Our target is the DUF4288 domain-containing protein from Mesorhizobium, and the binder is a nanobody.

Target sequence: MARFNILWRIVVEAVDVEEAQATADEVARLAGIEGMQPVARYEEPPQWMTDVVMSEEAEETACLFGKCLARAGRLGNEWLAAALSDLAEGGECYATFNASERNRPKVAGLKWALVEVWAASHDM

Starting binder, our first parent sequence: EVQLVESGGGLVQAGGSLRLFCAASGFTSPDTRDAWLRQAPGKRREWVALILFQGTTVYADSVKDRFTISRDNAKNTVSLQMNSLKPEDTAIYFCARRLFFFEYLWGQGTQVTVSS

The two are predicted to dock like this:
Amino acid sequence: MARFNILWRIVVEAVDVEEAQATADEVARLAGIEGMQPVARYEEPPQWMTDVVMSEEAEETACLFGKCLARAGRLGNEWLAAALSDLAEGGECYATFNASERNRPKVAGLKWALVEVWAASHDM
Amino acid sequence: EVQLVESGGGLVQAGGSLRLFCAASGFTSPDTRDAWLRQAPGKRREWVALILFQGTTVYADSVKDRFTISRDNAKNTVSLQMNSLKPEDTAIYFCARRLFFFEYLWGQGTQVTVSS
Repeated sequence: MARFNILWRIVVEAVDVEEAQATADEVARLAGIEGMQPVARYEEPPQWMTDVVMSEEAEETACLFGKCLARAGRLGNEWLAAALSDLAEGGECYATFNASERNRPKVAGLKWALVEVWAASHDM
Repeated sequence: EVQLVESGGGLVQAGGSLRLFCAASGFTSPDTRDAWLRQAPGKRREWVALILFQGTTVYADSVKDRFTISRDNAKNTVSLQMNSLKPEDTAIYFCARRLFFFEYLWGQGTQVTVSS
């Protein structure tokens, strides 16, 4: 067992902070994400972003990433996934969701999301 | 063109402190994640510290409570304060900035050597 970091990041469209926060809260609830920060204004047209990093123990990156993808799937059907080895010896895995007419989010207002997993500790 | 330039590396005795700086220029990405990584001789590159969009910081277990990442958005700089340095912190330190398309921009690295 090793400890891993999990980054969740979401971008939502909303007319104001209250709507943005409600949308982000629903995204977090549906995917089972705890501890996301309050949304912050990100870009025009009005878009809002929040993220969180948490830790979890797992046998390896790929195992934990598979569990994260199952939760990510609750937000939408099409995620683009990849593996890199830039951050950690065991590599990192990530996936992104881009909302579109052909890739509709299950929470109205969700525009973009990311989940990424990498090892918290290195060989000792 | 976007460039990252590290500075502040050097030789320091164990128990000492050092501050690294990373200056970015030409950068226009709206969605940055800034990082410090290091590579010791014979080892693979490993992350050390991250700072996220909203300012949340994350540290590798080996440096937690000794190192502090910070960012000055007005100057477009990222810093790494390293305290209580140990010989095992000896490495080339790189700053990196994550672009929206999941590519990292890398600096050239700065050598940190901690003598016992």

Everything that follows, structures and outcomes alike, is computed by a model and not measured at the bench.

Trial 1 makes three changes in CDR2: Phe53Val, Gln54Ile and Thr56Glu. The predicted effect is strongly negative. In the parent sequence, Phe53 lies against the target's Tyr42 and Met49, while the Gln54 side chain hydrogen-bonds to the backbone of the target's Pro38. The model cannot place the variant reliably, so its new contacts are unknown. The loss of an aromatic ring and a polar group may contribute, but the three changes can't be separated. The parent sequence stays.

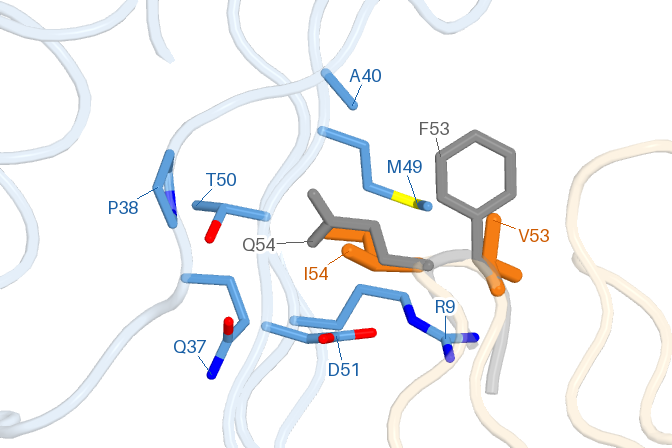
Gln54Ile and Phe53Val near target residues Gln37, Ala40, Met49 and Asp51, with the old side chains in gray, the new ones in orange and the target in blue. Each close-up shows one of several predicted models, with close polar atoms joined by dashes; the text goes by what most predictions agree on, which may be fewer bonds.

Trial 2 is a single change in CDR3, Arg98Met. It scores below the parent sequence, by a clear margin. Arg98 forms a salt bridge with the target's Glu116; Met98 only grazes Glu116 and Arg9. The likely reason is charge, since methionine has none to offer Glu116. Arg98 stays.

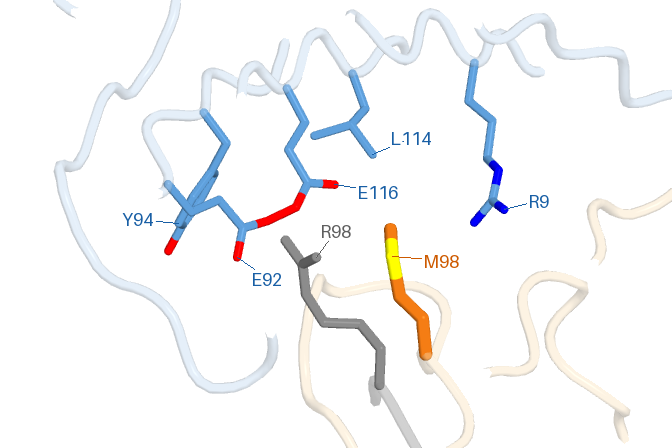
Arg98Met, with target residues Arg9, Glu92 and Glu116.

Trial 3 spreads its changes over all three loops: Asp31Leu in CDR1, Val58Phe in CDR2 and Phe102Tyr in CDR3. Computed binding goes down sharply. Asp31 had a hydrogen bond to the target's Tyr42, Val58 sat against Val53, and Phe102 had no steady partner. The variant has no trustworthy pose. Leucine's side chain cannot hydrogen-bond, which may matter at position 31, though the trial doesn't isolate it. Nothing is carried forward.

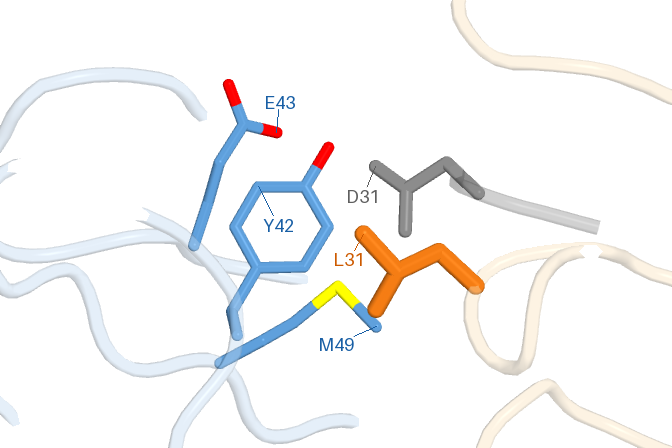
Asp31Leu, laid onto the earlier design's pose, with target residues Tyr42, Glu43 and Met49.

Trial 4 tests Phe102Ile alone, in CDR3. The predicted effect is essentially nil. Ile102 now rests on the target's Tyr94, where Phe102 had no steady contact, and the binder's Leu52 gains a contact with Val53. The contacts don't explain why these additions bring no benefit. The parent sequence stays.

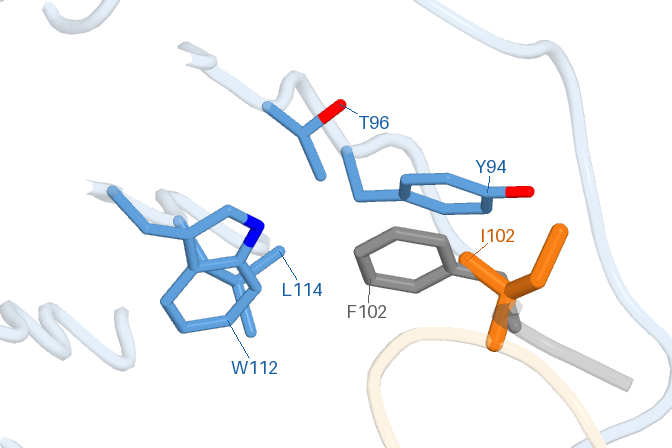
Phe102Ile, with target residues Tyr94, Thr96 and Trp112.

Trial 5 rewrites a stretch of CDR2: Leu50Ile, Leu52Pro, Phe53Leu and Gln54Asn. This one scores far below the parent sequence. Before the changes, Leu50 touches the target's Trp118, Phe53 covers Tyr42 and Met49, and Gln54 reaches Pro38 and Ala40. Afterwards the model offers no dependable placement. Losing the aromatic ring at 53 is one plausible factor among four changes, and we can't rank them. All four are dropped.

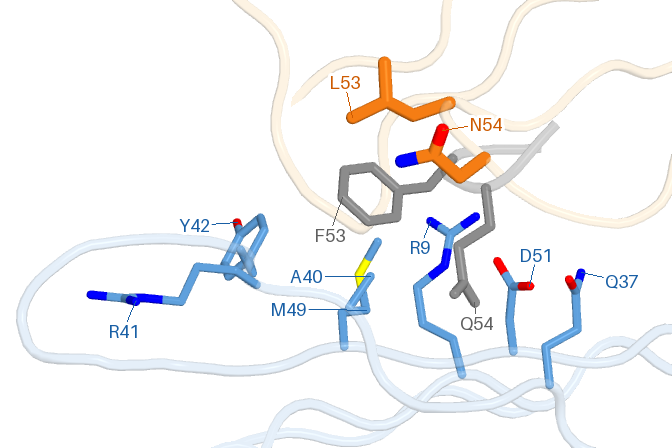
Gln54Asn and Phe53Leu, laid onto the earlier design's pose, with target residues Gln37, Ala40, Tyr42 and Met49.

Trial 6 reverses a charge in CDR1: Arg33Glu. Computed binding neither rises nor falls appreciably. Arg33 pairs with the target's Glu116; Glu33 pairs with the target's Arg9 instead. One salt bridge replaces another, which probably accounts for the even result. Arg98 also now sits near Arg9, positive beside positive. Arg33 remains in the parent sequence.

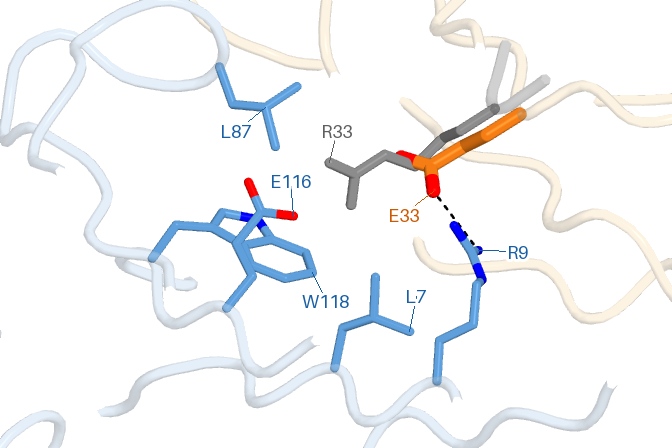
Arg33Glu, with target residues Arg9 and Glu116.

Trial 7 combines Asp31Asn in CDR1, Thr56Gln in CDR2 and Tyr104Phe in CDR3. The predicted effect is positive. Asn31 gives up the contact with the target's Tyr42. Gln56, however, hydrogen-bonds through its side chain to the backbone of Val53, where Thr56 had made only slight contact with Gln37. Phe104 keeps Tyr104's contacts with Asp86 and Leu87. Glutamine's longer polar side chain may help, but no single change can claim the gain. All three enter the parent sequence.

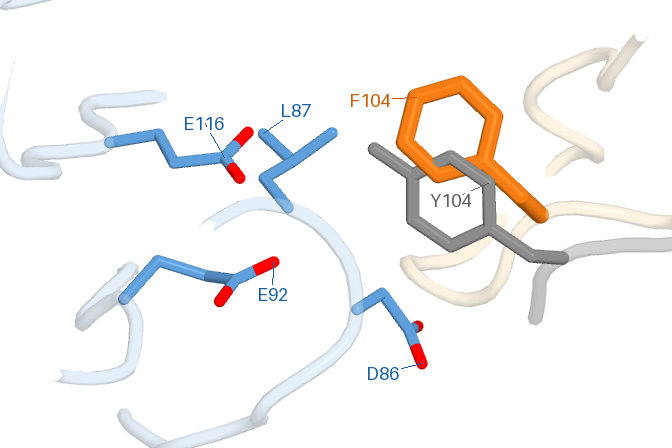
Tyr104Phe, with target residues Asp86 and Leu87.

Trial 8 returns to CDR2 with Val58Met. Computed binding drops a long way. Val58 touches the target's Val53; Met58 touches Val53, Asn5 and Met54, so it actually has more neighbors. Meanwhile the binder's Thr32 loses its backbone hydrogen bond to Arg9 and its contact with Met49. Methionine's greater size may disturb the fit here. Val58 stays.

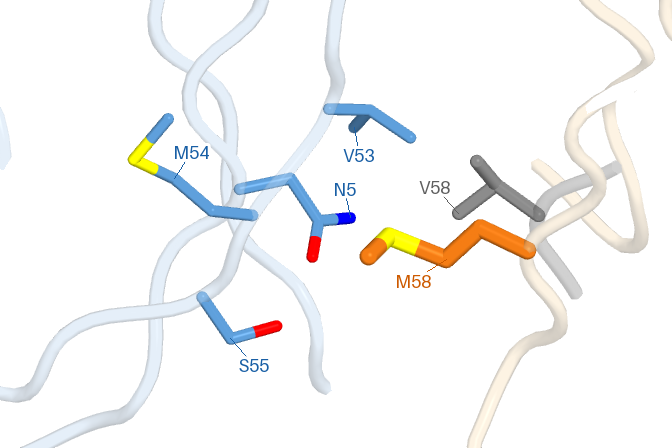
Val58Met, with target residues Asn5, Val53 and Met54.

Trial 9 makes Pro30Glu in CDR1, Leu52Tyr in CDR2 and Phe104Val in CDR3. The variant scores below the parent sequence, plainly so. Glu30 lies near the target's Glu43. Tyr52 keeps Leu7 and Val53, adds Trp118, and leaves Asp51 and Val52. Val104 only brushes Asp86 and no longer reaches Leu87. Elsewhere, Arg33 loses its salt bridge with Glu116. Like charges at 30 and 43 could be part of the cost, but the three changes remain entangled. None is kept.

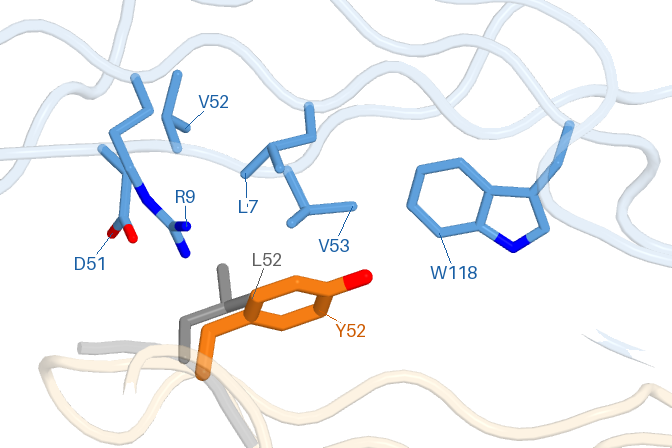
Leu52Tyr, with target residues Leu7, Asp51, Val53 and Trp118.

Trial 10 is Gln54Ser, a single change in CDR2. It scores above the parent sequence. The Gln54 side chain hydrogen-bonds to the backbone of the target's Pro38. Ser54 gives that up and hydrogen-bonds to Asp51 through both its backbone and its side chain, while still touching Gln37. A small polar residue seems well suited to a spot beside an acidic one. Ser54 is carried forward.

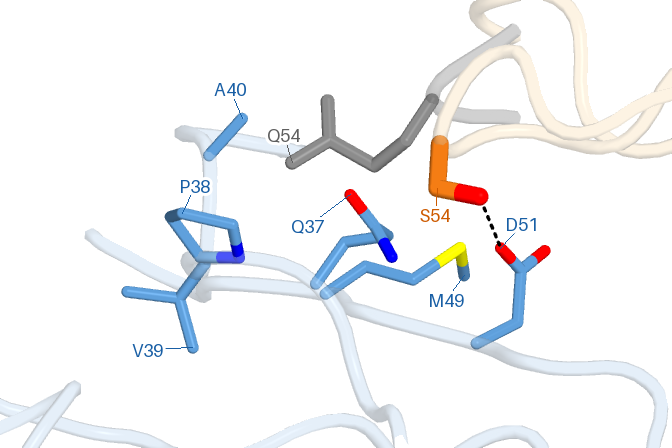
Gln54Ser, with target residues Gln37, Pro38 and Asp51.

Trial 11 takes Leu52Tyr by itself. The predicted effect is strongly negative. The contacts shift as they did in trial 9: Leu7 and Val53 are kept, Trp118 is gained, Asp51 and Val52 are lost. Tyrosine is larger and more polar than leucine, which may suit this largely greasy patch less well. Leu52 stays.

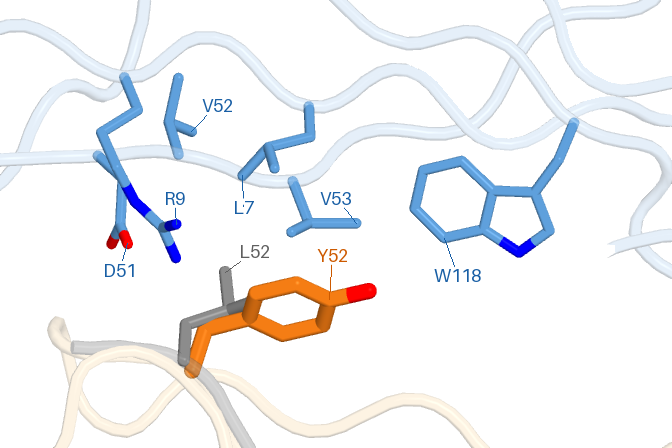
Leu52Tyr on its own, with target residues Leu7, Asp51, Val52, Val53 and Trp118.

Trial 12 brings back Arg33Glu, now in a different parent sequence. This time computed binding goes up. Arg33 here has its salt bridge with the target's Glu116 but also sits close to Arg9, a like charge. Glu33 forms a salt bridge with Arg9. Turning that repulsion into attraction is a reasonable explanation, and the crowding was not seen before the change in trial 6. Glu33 joins the parent sequence.

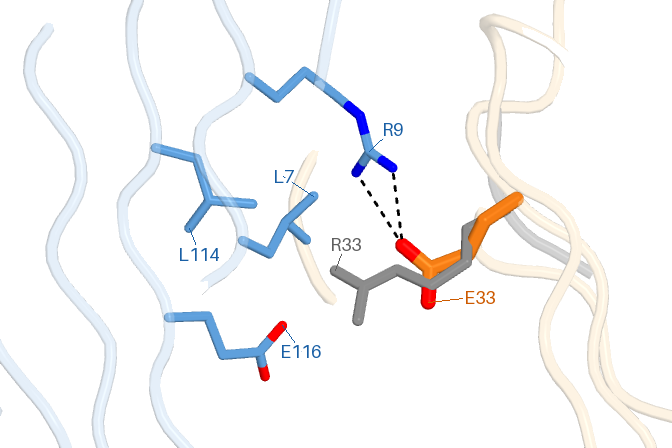
Arg33Glu in the newer parent sequence, with target residues Arg9 and Glu116.

Trial 13 is Phe101Gln in CDR3. The score hardly moves. Both residues lie against the target's Trp112, and Gln101 adds a hydrogen bond to Asn98. At the same time, Thr32 in CDR1 loses its contacts with Arg9. The polar gain and that loss may offset each other. Phe101 stays for now.

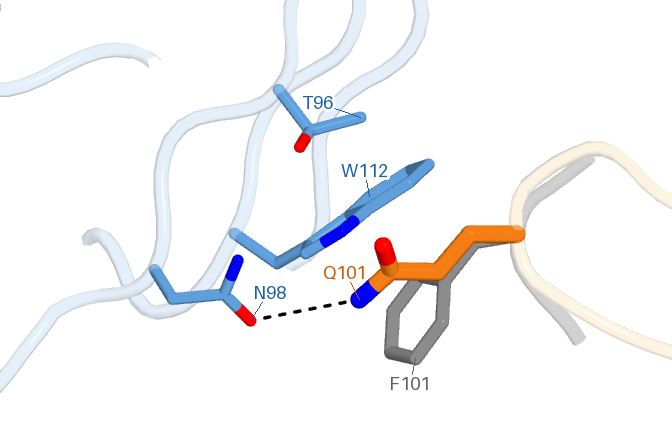
Phe101Gln, with target residues Asn98 and Trp112.

Trial 14 joins Glu33Trp in CDR1, Leu52Arg in CDR2 and Phe101Tyr in CDR3. It lands far below the parent sequence. Glu33 had its salt bridge with the target's Arg9, Leu52 its contacts with Leu7, Asp51, Val52 and Val53, and Phe101 its contact with Trp112. The new pose is too uncertain to read. Tryptophan cannot supply the negative charge that pairs with Arg9, though the blame can't be assigned. The parent sequence is unchanged.

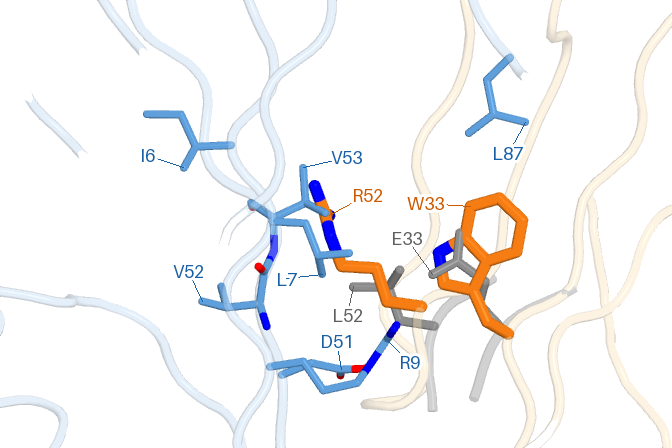
Leu52Arg and Glu33Trp, laid onto the earlier design's pose, with target residues Leu7, Arg9, Asp51 and Val53.

Trial 15 makes four changes: Thr32Asp in CDR1, Phe53His and Gln56Trp in CDR2, and Phe101Met in CDR3. The predicted effect is negative, and large. Asp32 gains a hydrogen bond to the target's Tyr42 but leaves Met49. His53 keeps Tyr42 and Met49 but loses Ala40 and a backbone hydrogen bond to Asp51. Trp56 loses the side-chain hydrogen bond to Val53's backbone, and Met101 still touches Trp112. Trading polar Gln56 for a bulky aromatic may hurt, but the trial cannot single it out. All four are set aside.

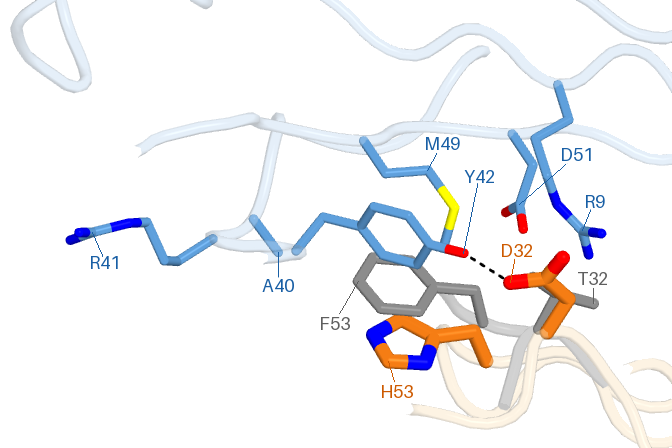
Phe53His and Thr32Asp, with target residues Arg9, Ala40, Tyr42, Met49 and Asp51.

Trial 16 isolates Phe104Val in CDR3. It scores below the parent sequence, a clear loss. Phe104 rests on the target's Leu87; Val104 has no steady contact. The binder's Leu37 and Trp47, both framework residues, also lose contacts with Leu87. Valine is probably too small to cover this spot. Phe104 stays.

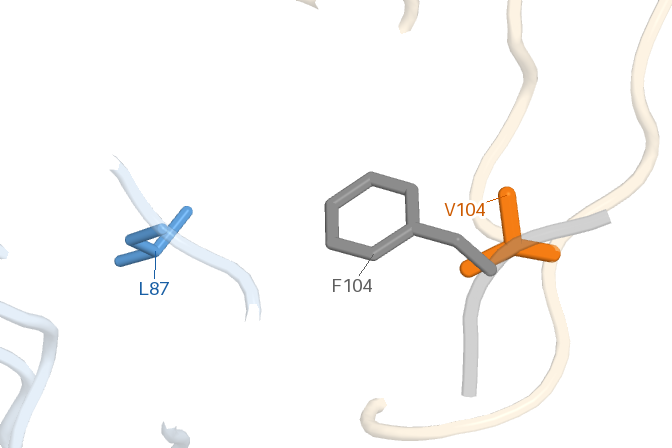
Phe104Val, with target residue Leu87.

Trial 17 changes Leu52Arg and Ser54Asn in CDR2, plus Phe102Met in CDR3. Computed binding falls steeply. Leu52 had its mostly greasy neighbors, Ser54 its hydrogen bonds to the target's Asp51, and Phe102 its contacts with Tyr94 and Thr96. No reliable pose replaces them. A charge at 52, facing Leu7, Val52 and Val53, is a plausible problem, but not a proven one. The parent sequence holds.

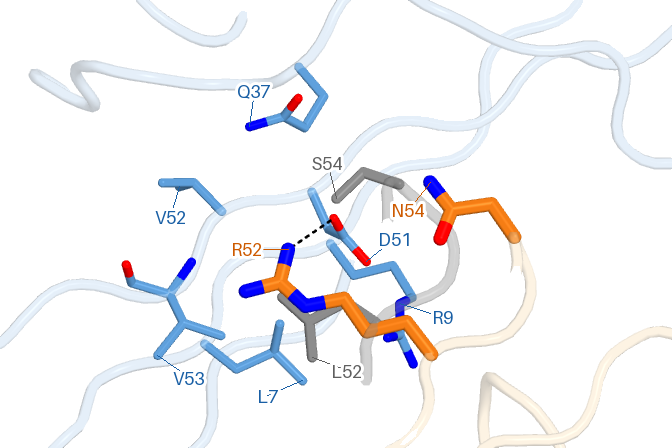
Leu52Arg and Ser54Asn, with target residues Leu7, Gln37, Asp51, Val52 and Val53.

Trial 18 puts Pro30Ser in CDR1 together with Phe100Gly, Phe101Gln and Phe102Ile in CDR3. It scores above the parent sequence. The Ser30 side chain hydrogen-bonds to the backbone of the target's Tyr42. Gly100 makes only light contact, where Phe100 had nothing steady. Gln101 touches Thr96 and Trp112 and hydrogen-bonds to Asn98, and Ile102 keeps Tyr94 and Thr96. Added polar contacts may help, but the gain belongs to the set: Phe101Gln and Phe102Ile each made little difference alone, in earlier parent sequences. All four are carried forward.

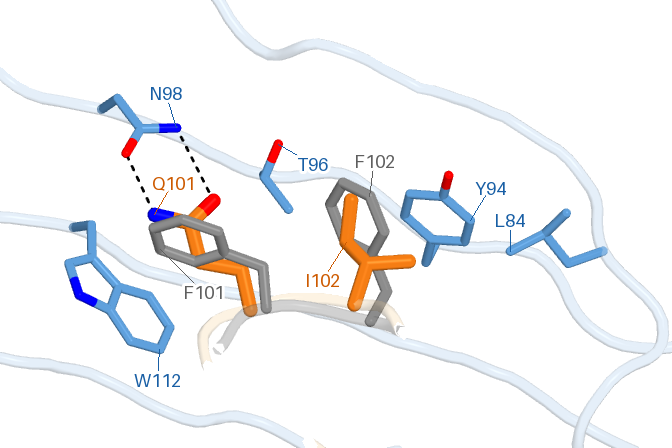
Phe101Gln and Phe102Ile, with target residues Tyr94, Thr96, Asn98 and Trp112.

That variant, from trial 18, is the best overall, and its predicted improvement over the starting binder is large.

Best design: EVQLVESGGGLVQAGGSLRLFCAASGFTSSNTEDAWLRQAPGKRREWVALILFSGQTVYADSVKDRFTISRDNAKNTVSLQMNSLKPEDTAIYFCARRLGQIEFLWGQGTQVTVSS

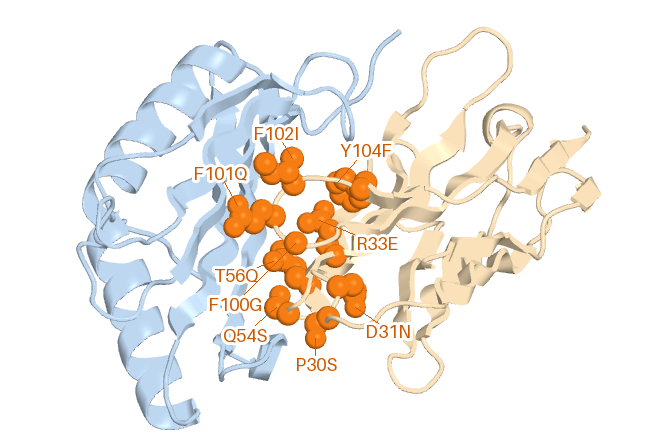
The whole final complex, target in pale blue and binder in pale orange, with the side chains that differ from the start shown as orange spheres.

So what does this target want from a binder? In CDR2, the predictions favor a compact greasy core: Leu52 against Leu7, Val52 and Val53, and Val58 against Val53. Tyrosine at 52 and methionine at 58 each cost heavily on their own. Phe53 is best left alone, since every variant replacing it fell, though always alongside other changes. At 54, small, polar serine beside Asp51 is favored by a single-change trial. Gln56 looks useful, but it arrived in company.

Charge matters around the target's Arg9 and Glu116. The predictions favor Arg98 facing Glu116, and Glu33 facing Arg9, although the benefit at 33 depended on the parent sequence. At 104, they favor an aromatic residue over Leu87: phenylalanine serves, and valine is too little.

The remaining lessons are softer. Ser30, Gly100, Gln101 and Ile102 work as a set near Tyr42, Tyr94, Asn98 and Trp112, with no separate credit. And more contacts do not guarantee a better prediction, as Val58Met shows.